The target is 6-carboxy-5,6,7,8-tetrahydropterin synthase from Bacillota, and the binder is a nanobody. Each chain is numbered sequentially as shown.

Target sequence: MGKISITKEFSWDMAHMLSDHRGLCSNLHGHTYRMQVQISRKNEGLLEDTLHSDGMVMDFSDLKAIVQRKIIEPLDHAFMFWCDTNDSVERQIAELLRSSGKKVATVKYRPTAEEMAASFFDDLTQELVDSDIVVDKIKIWETTTSFAEVIREV

Starting nanobody, the first parent sequence: QVQLQESGGGLVQAGGSLRLSCAASGNNVRLSLMGWYRQAPGKERELVASITYYGGAKYADSVKGRFTISRDNAKNTVYLQMNSLKPEDTAVYYCAAVGIYSSSGGKSPTDKYYYWGQGTQVTVSS

Co-folded model of the target and the binder:
């Protein structure tokens, strides 16, 4: 019996800099990010019905609400600041933006698509931990052709 | 592929403290959410605490203010500091973890959503 999953796509605009990168990504720049979130219901050891009693994995509006609150709203139109950066320029930009009342999203990881995908997977998994829902995959595009993805080990 | 080993359980008087540890070993798969569940006799397993890779912790209402979860990512180890223990905390405590990796890694499907440890008994006497 096969596993059934659903996927919802999200988008937001955000700026960052990869301050120790040897290419152009070390400059302050922005992307329109696109993200796919894939979820399914738990299967605890044996072949089970992977659908809720109403024939759904999860209502898309409920998934949308969680992702909007936990991920999109804090990041949309923000500057993503790596709090452990060694780059004084990145730190000064964040300080200027904060002191001017502009939106800054502070993170503990270098703000690559790979680290974002892993962190968002972590956050959503924790948010859903008391439910029958698991996160299978987070996929993030910085451009129309380039993506990073994180997949739950099955 | 990932193995979880708990330690630190035992018998303690009410009001006392214990510290549980759970070390993960195995491949180089990054562990995402880690946490502790417990199961008392005749009850379903319940989530006690969870912690994200970067330290975001959440707790069951019954343990808030008494228990603290932490993790050391360099050692792939998660800890549960249990203070002000009550007889109601008596249970087998299980470590759990979620593994993640890039799509290029390719893994065979399994029927499990979490890695689980063997469990460690915590008994709180009145």

The structures here, and every effect on binding, are a structure prediction model's reasonable guesses, not measurements.

## Step 1: S32F and Y101F

Which better describes the S32F and Y101F variant, with one mutation in CDR1 and one in CDR3: a stronger predicted binder than the parent sequence, or a weaker one?

Result: Neither; it is predicted to bind about equally, so the parent sequence stays. S32 touches the target's F121 and hydrogen-bonds to D122, whereas F32 rests against A118 and D122. Y101 pairs backbone to backbone with I151 and leans on E153; F101 loses that pairing but touches E153 and V154. New nonpolar contact may offset the lost hydrogen bonds.

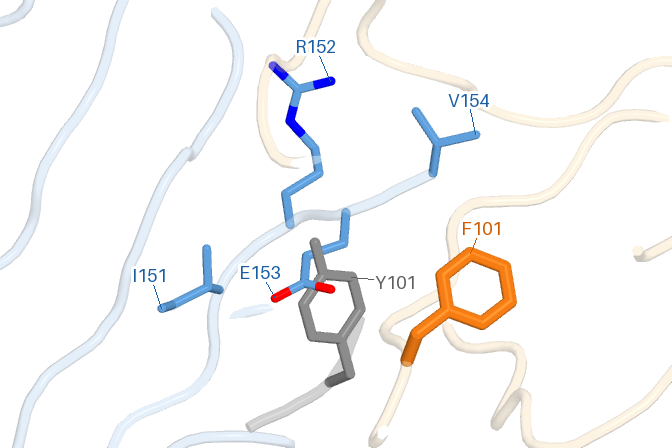
Y101F in close-up, with the old side chain gray, the new one orange and the target's I151, R152, E153 and V154 blue. Each close-up shows one of several predicted models, with close polar atoms joined by dashes; the text goes by what most predictions agree on, which may be fewer bonds.

## Step 2: S32H and V98E

Where is the variant with S32H in CDR1 and V98E in CDR3 predicted to stand relative to the parent sequence?

Result: Far behind it, so the parent sequence is kept. V98 sits against the target's F121 and R152, and S32 contacts F121 and D122. The model finds no dependable placement for either replacement. A likely problem is E98, which puts a charge beside the greasy ring of F121, but the two mutations were not separated.

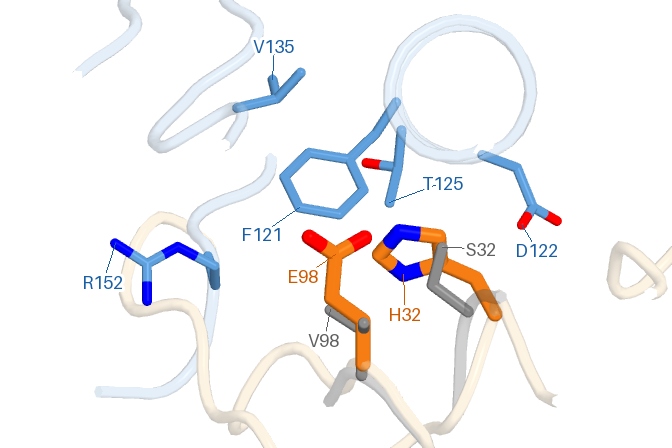
V98E and S32H laid onto the parent's pose, near the target's F121, D122 and R152.

## Step 3: A57T

What is the expected binding outcome of A57T, a single mutation in CDR2?

Result: Probably unchanged binding, and the parent sequence remains. Both A57 and T57 only graze the target's Q126. Next door, the binder's K58 trades its salt bridge with E127 for one with D130 and gains contact with V129. One acidic partner replacing another fits a level result.

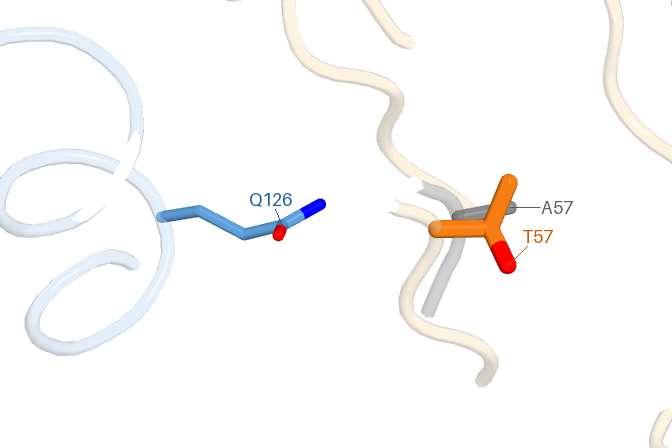
A57T beside the target's Q126.

## Step 4: S32T, Y101D, Y113K and Y114V

Any predicted binding penalty from combining S32T in CDR1 with Y101D, Y113K and Y114V in CDR3?

Result: Yes, a large one, and the parent sequence stands. Y113 lies across the target's K42, V134 and R152, Y101 touches E153, and Y114 makes slight contact with V129. None of the four new side chains is placed reliably. Charge may be part of the trouble: K113 would face the positive K42 and R152, and D101 the negative E153. The share of each mutation is unknown.

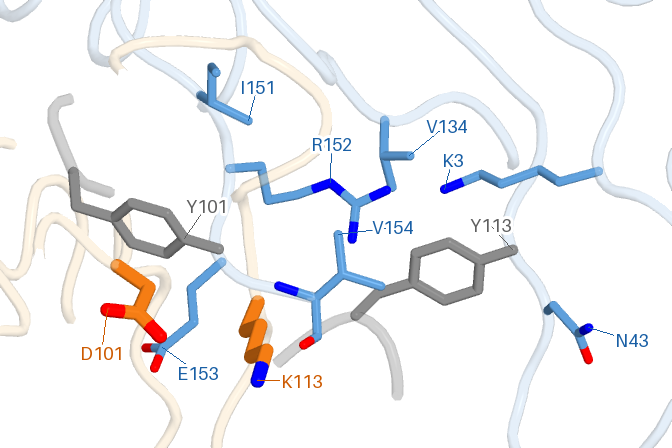
Y113K and Y101D laid onto the parent's pose, near the target's V134, R152, E153 and V154.

## Step 5: S108N

Which better describes the S108N variant, changed in CDR3: a stronger predicted binder than the parent sequence, or a weaker one?

Result: Neither; the two are predicted to be about equal, and the parent sequence carries on. S108 has no steady contact with the target, and N108 does little more than brush V154. Swapping one polar side chain for another at the edge of the interface plausibly changes little.

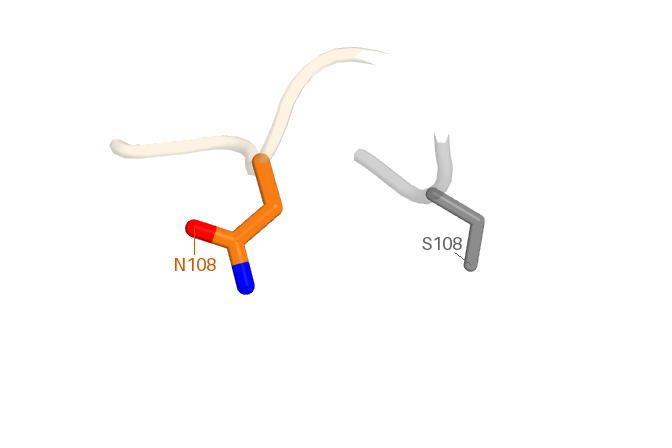
S108N, with the old binder laid onto the new pose and no target residue close enough to be drawn.

## Step 6: S32T and G99R

Where is the variant with S32T in CDR1 and G99R in CDR3 predicted to stand relative to the parent sequence?

Result: Behind it, so the parent sequence is retained. G99 pairs backbone to backbone with the target's E153, while S32 reaches F121 and D122. Neither T32 nor R99 gets a trustworthy position. Arginine is far bulkier than glycine and may not fit where the chains run so close, though S32T could also contribute.

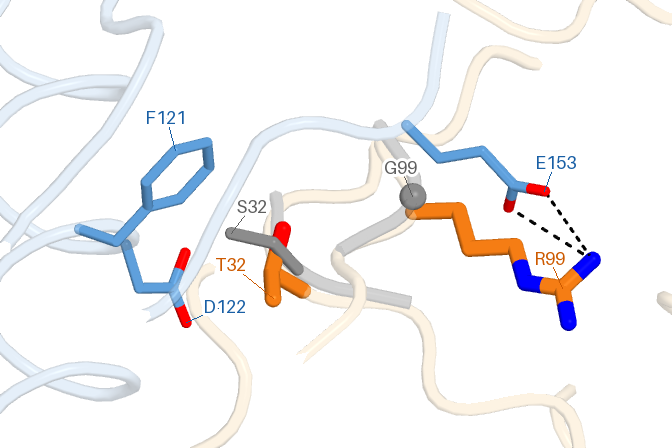
G99R and S32T near the target's F121, D122 and E153.

## Step 7: S50K, G56S, A57P and Y113E

What is the expected binding outcome of S50K, G56S and A57P in CDR2 together with Y113E in CDR3?

Result: Probably much diminished binding, and the parent sequence holds. S50 and G56 both hydrogen-bond to the target's Q126, A57 sits beside it, and Y113 covers K42, V134 and R152. The model is unsure where any of the four replacements goes. Proline restricts the backbone, which may disturb the CDR2 contacts with Q126, but no single mutation can be blamed.

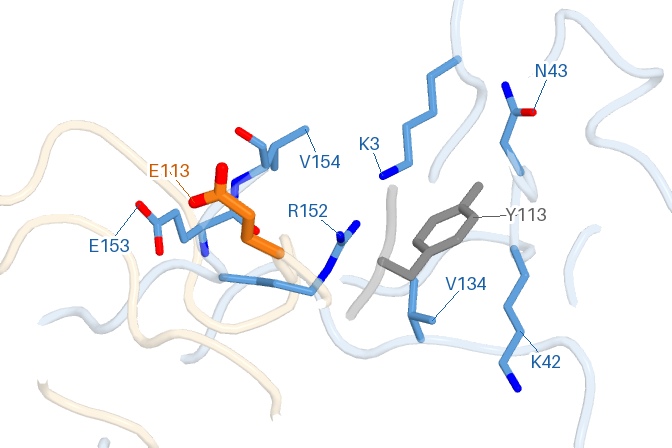
Y113E laid onto the parent's pose, near the target's K42, V134 and R152.

## Step 8: S103T and T110A

Any predicted binding penalty from S103T and T110A, both in CDR3?

Result: None, and no bonus either; the parent sequence is unchanged. T103 keeps the hydrogen bond and the contact that S103 makes with the target's E149, as expected when one small hydroxyl side chain replaces another. A110 gives up T110's side-chain hydrogen bond to the backbone of V154 and only skims E153 and V154. In this pairing, that loss carries no visible cost.

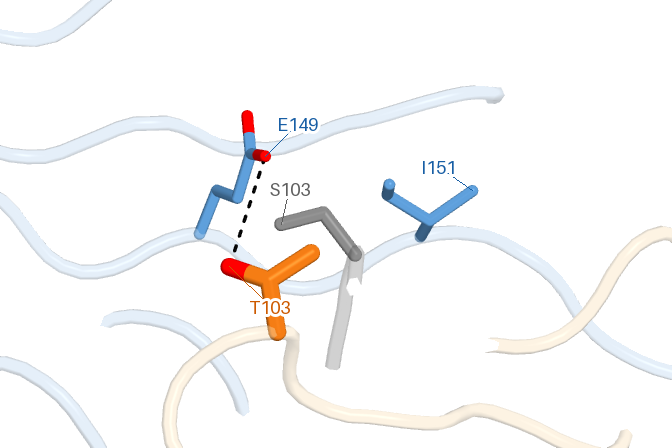
S103T near the target's E149 and I151.

## Step 9: T52I, A57T, S103T and Y113A

Which better describes the variant with T52I and A57T in CDR2 and S103T and Y113A in CDR3: a stronger predicted binder than the parent sequence, or a weaker one?

Result: A much stronger one, and it becomes the new parent sequence. I52 touches the same target residues as T52 did, D122 and Q126. A113 keeps only K42 of Y113's three neighbors. Nearby, the backbone of K112 now hydrogen-bonds to R152, and Y115 reaches V154. A57T alone was level earlier, so the gain probably lies elsewhere in the set, but the contacts don't show where.

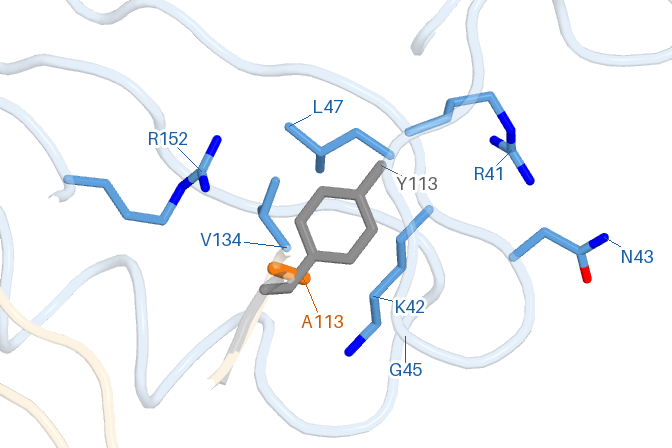
Y113A near the target's K42, V134 and R152.

## Step 10: K112E

Where is the K112E variant, a charge reversal in CDR3, predicted to stand relative to the new parent sequence?

Result: Behind it, so the parent sequence stays. E112 keeps the backbone hydrogen bond to the target's R152 and even adds contact with V154. Elsewhere, Y53 loses its backbone hydrogen bond to D122. Simple charge reasoning would favor glutamate near R152, so the contacts don't explain the drop.

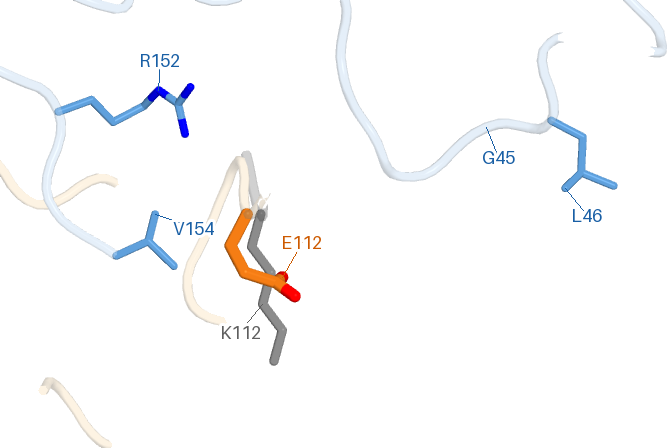
K112E near the target's L46, R152 and V154.

## Step 11: D111P

What is the expected binding outcome of D111P, in CDR3?

Result: Probably much diminished binding, and the parent sequence is kept. D111 has only slight contact with the target's L46, and P111 has only slight contact with R152 and V154. The neighbors change more: T110 and Y115 both lose their contact with V154. Proline's rigid backbone may pull this stretch of the loop out of shape.

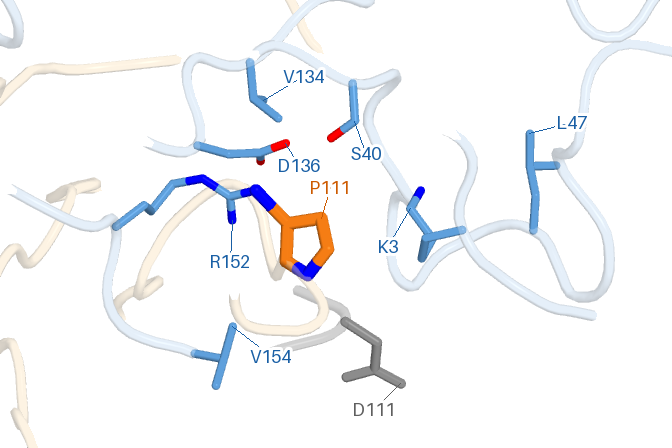
D111P near the target's L47, D136, R152 and V154.

## Step 12: I100S

Any predicted binding penalty from I100S, in the middle of CDR3?

Result: Yes, a severe one, so the parent sequence remains. I100 nestles among the target's A118, F121, V150 and I151, a mostly greasy pocket. S100 has no reliable position. Serine is smaller and polar, so it probably cannot replace that nonpolar contact. With only one mutation made, the effect belongs to this position.

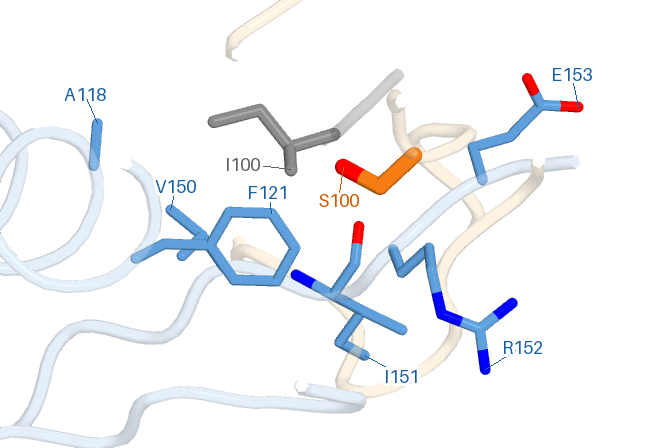
I100S laid onto the parent's pose, near the target's A118, F121, V150 and I151.

## Step 13: S102Y and Y114F

Which better describes the S102Y and Y114F variant, both mutations in CDR3: a stronger predicted binder than the parent sequence, or a weaker one?

Result: A stronger one, and it becomes the parent sequence. S102 scarcely meets the target, while Y102 lies against E114, A118 and V150. F114 loses Y114's hydrogen bond to K42, and the binder's R30 moves its salt bridge from E115 to D122. The larger aromatic surface of Y102 is a plausible source of the gain, though the pair was not split.

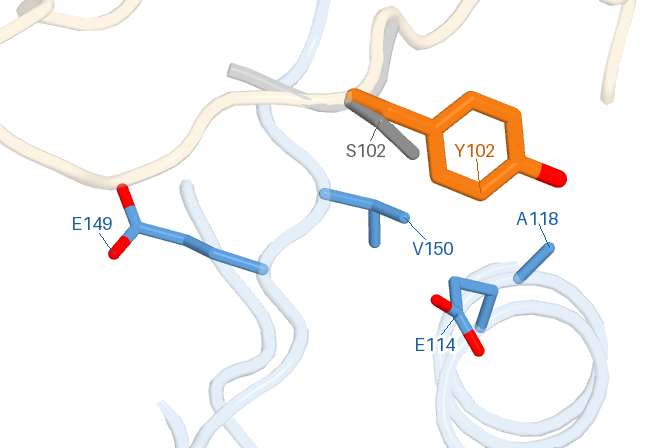
S102Y near the target's E114, A118, E149 and V150.

## Step 14: S32W, S50E, I52N and V98D

Where is the variant with S32W in CDR1, S50E and I52N in CDR2, and V98D in CDR3 predicted to stand relative to the parent sequence?

Result: Far behind it, so the parent sequence holds. S32 and V98 both contact the target's F121, while S50 and I52 engage Q126. No replacement is positioned with confidence. I52N and V98D both put polar or charged groups where nonpolar ones sat, a likely handicap, but the four effects cannot be untangled.

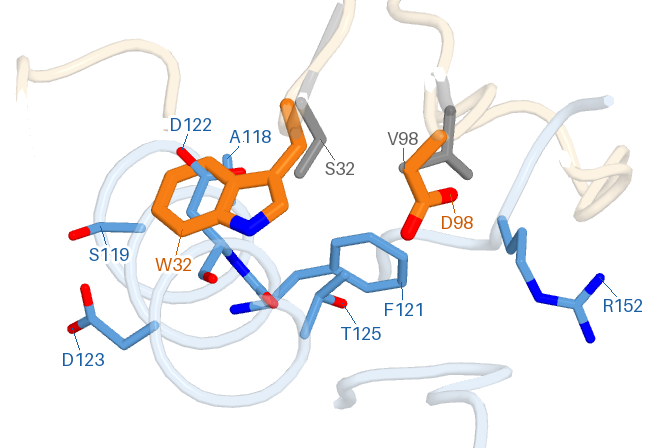
S32W and V98D laid onto the parent's pose, near the target's A118, F121, D122 and R152.

## Step 15: V98E and G105V

What is the expected binding outcome of V98E with G105V, both in CDR3?

Result: Probably much diminished binding, and the parent sequence stands. V98 touches the target's F121, R152 and V154; G105 lies lightly against F147 and E149. Neither new side chain settles convincingly. As in step 2, a charge at 98 would sit against F121, which may be unfavorable, but G105V could share the blame.

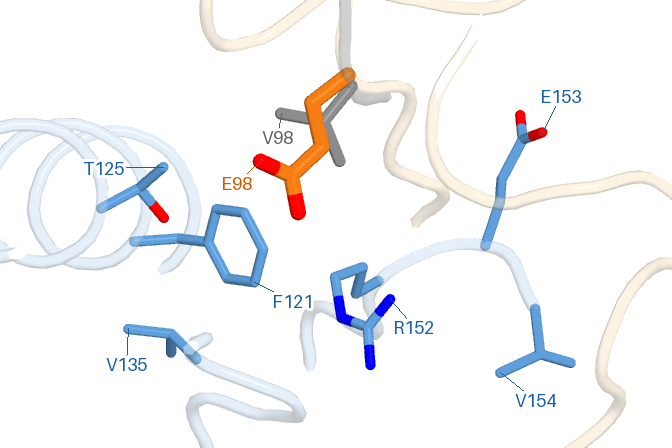
V98E near the target's F121, R152, E153 and V154.

## Step 16: N28T

Any predicted binding penalty from N28T, in CDR1?

Result: None; it's a bonus, and this variant becomes the parent sequence. Neither N28 nor T28 has a steady contact with the target. Far along the chain, T110 gains a backbone pairing with R152, while Y101 and P109 lose some contacts. These shifts don't clearly explain the improvement.

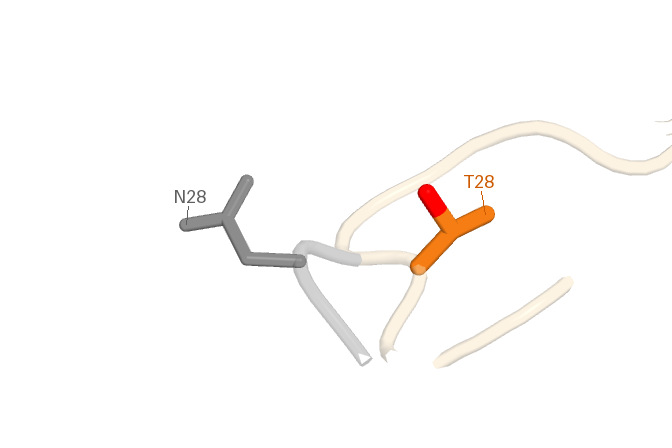
N28T, with the old binder laid onto the new pose and no target residue close enough to be drawn.

## Step 17: R30Y

Which better describes the R30Y variant, changed in CDR1: a stronger predicted binder than the parent sequence, or a weaker one?

Result: A much weaker one, so the parent sequence stays. R30 touches the target's A118 and forms a salt bridge with D122. Y30 has no dependable placement. Tyrosine lacks arginine's positive charge and cannot replace that salt bridge, which probably accounts for much of the loss.

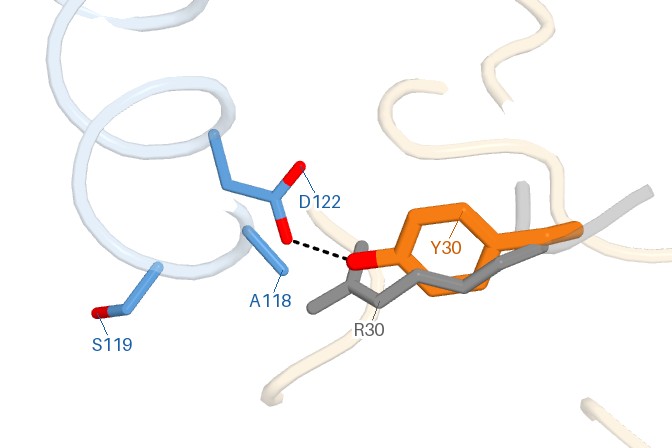
R30Y near the target's A118, S119 and D122.

## The final design

The best design is the parent sequence from step 16, predicted to bind far better than the start. It carries N28T, T52I, A57T, S102Y, S103T, Y113A and Y114F.

Final nanobody: QVQLQESGGGLVQAGGSLRLSCAASGNTVRLSLMGWYRQAPGKERELVASIIYYGGTKYADSVKGRFTISRDNAKNTVYLQMNSLKPEDTAVYYCAAVGIYYTSGGKSPTDKAFYWGQGTQVTVSS

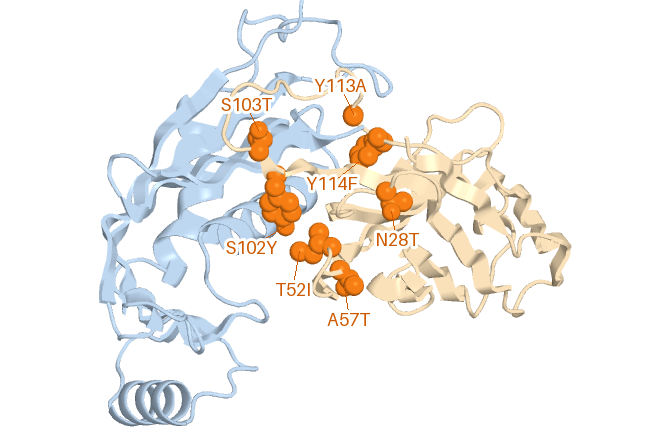
The whole final complex, with the target pale blue, the binder pale orange and the side chains that differ from the start as orange spheres.

## What this target wants from a binder

The predictions favor a greasy center in CDR3. I100 fills the pocket around the target's A118, F121 and V150, and serine there is costly on its own. V98 also meets F121, and every set that put an acid at 98 fell far behind, though never as a lone mutation. Beside them, position 102 appears to suit a large aromatic side chain.

At the acidic edge, position 30 needs a positive charge to face D122 or E115. In CDR2, S50 and G56 hold Q126 through backbone hydrogen bonds, and the sets that altered them failed. Isoleucine at 52 belongs to a winning set and asparagine to a losing one.

The end of CDR3 calls for restraint. Proline at 111 and glutamate at 112 each hurt alone. At 113, alanine came with a large gain, while lysine and glutamate came with large losses, always in company. G99, which pairs with E153, is best left small, with the caution that arginine was tried only alongside S32T.

Positions with little direct contact are more forgiving: A57T and S108N change little, and N28T helps for reasons the contacts don't reveal. Above all, the predictions advise against putting charge into the greasy center, removing it from position 30, or stiffening the end of CDR3.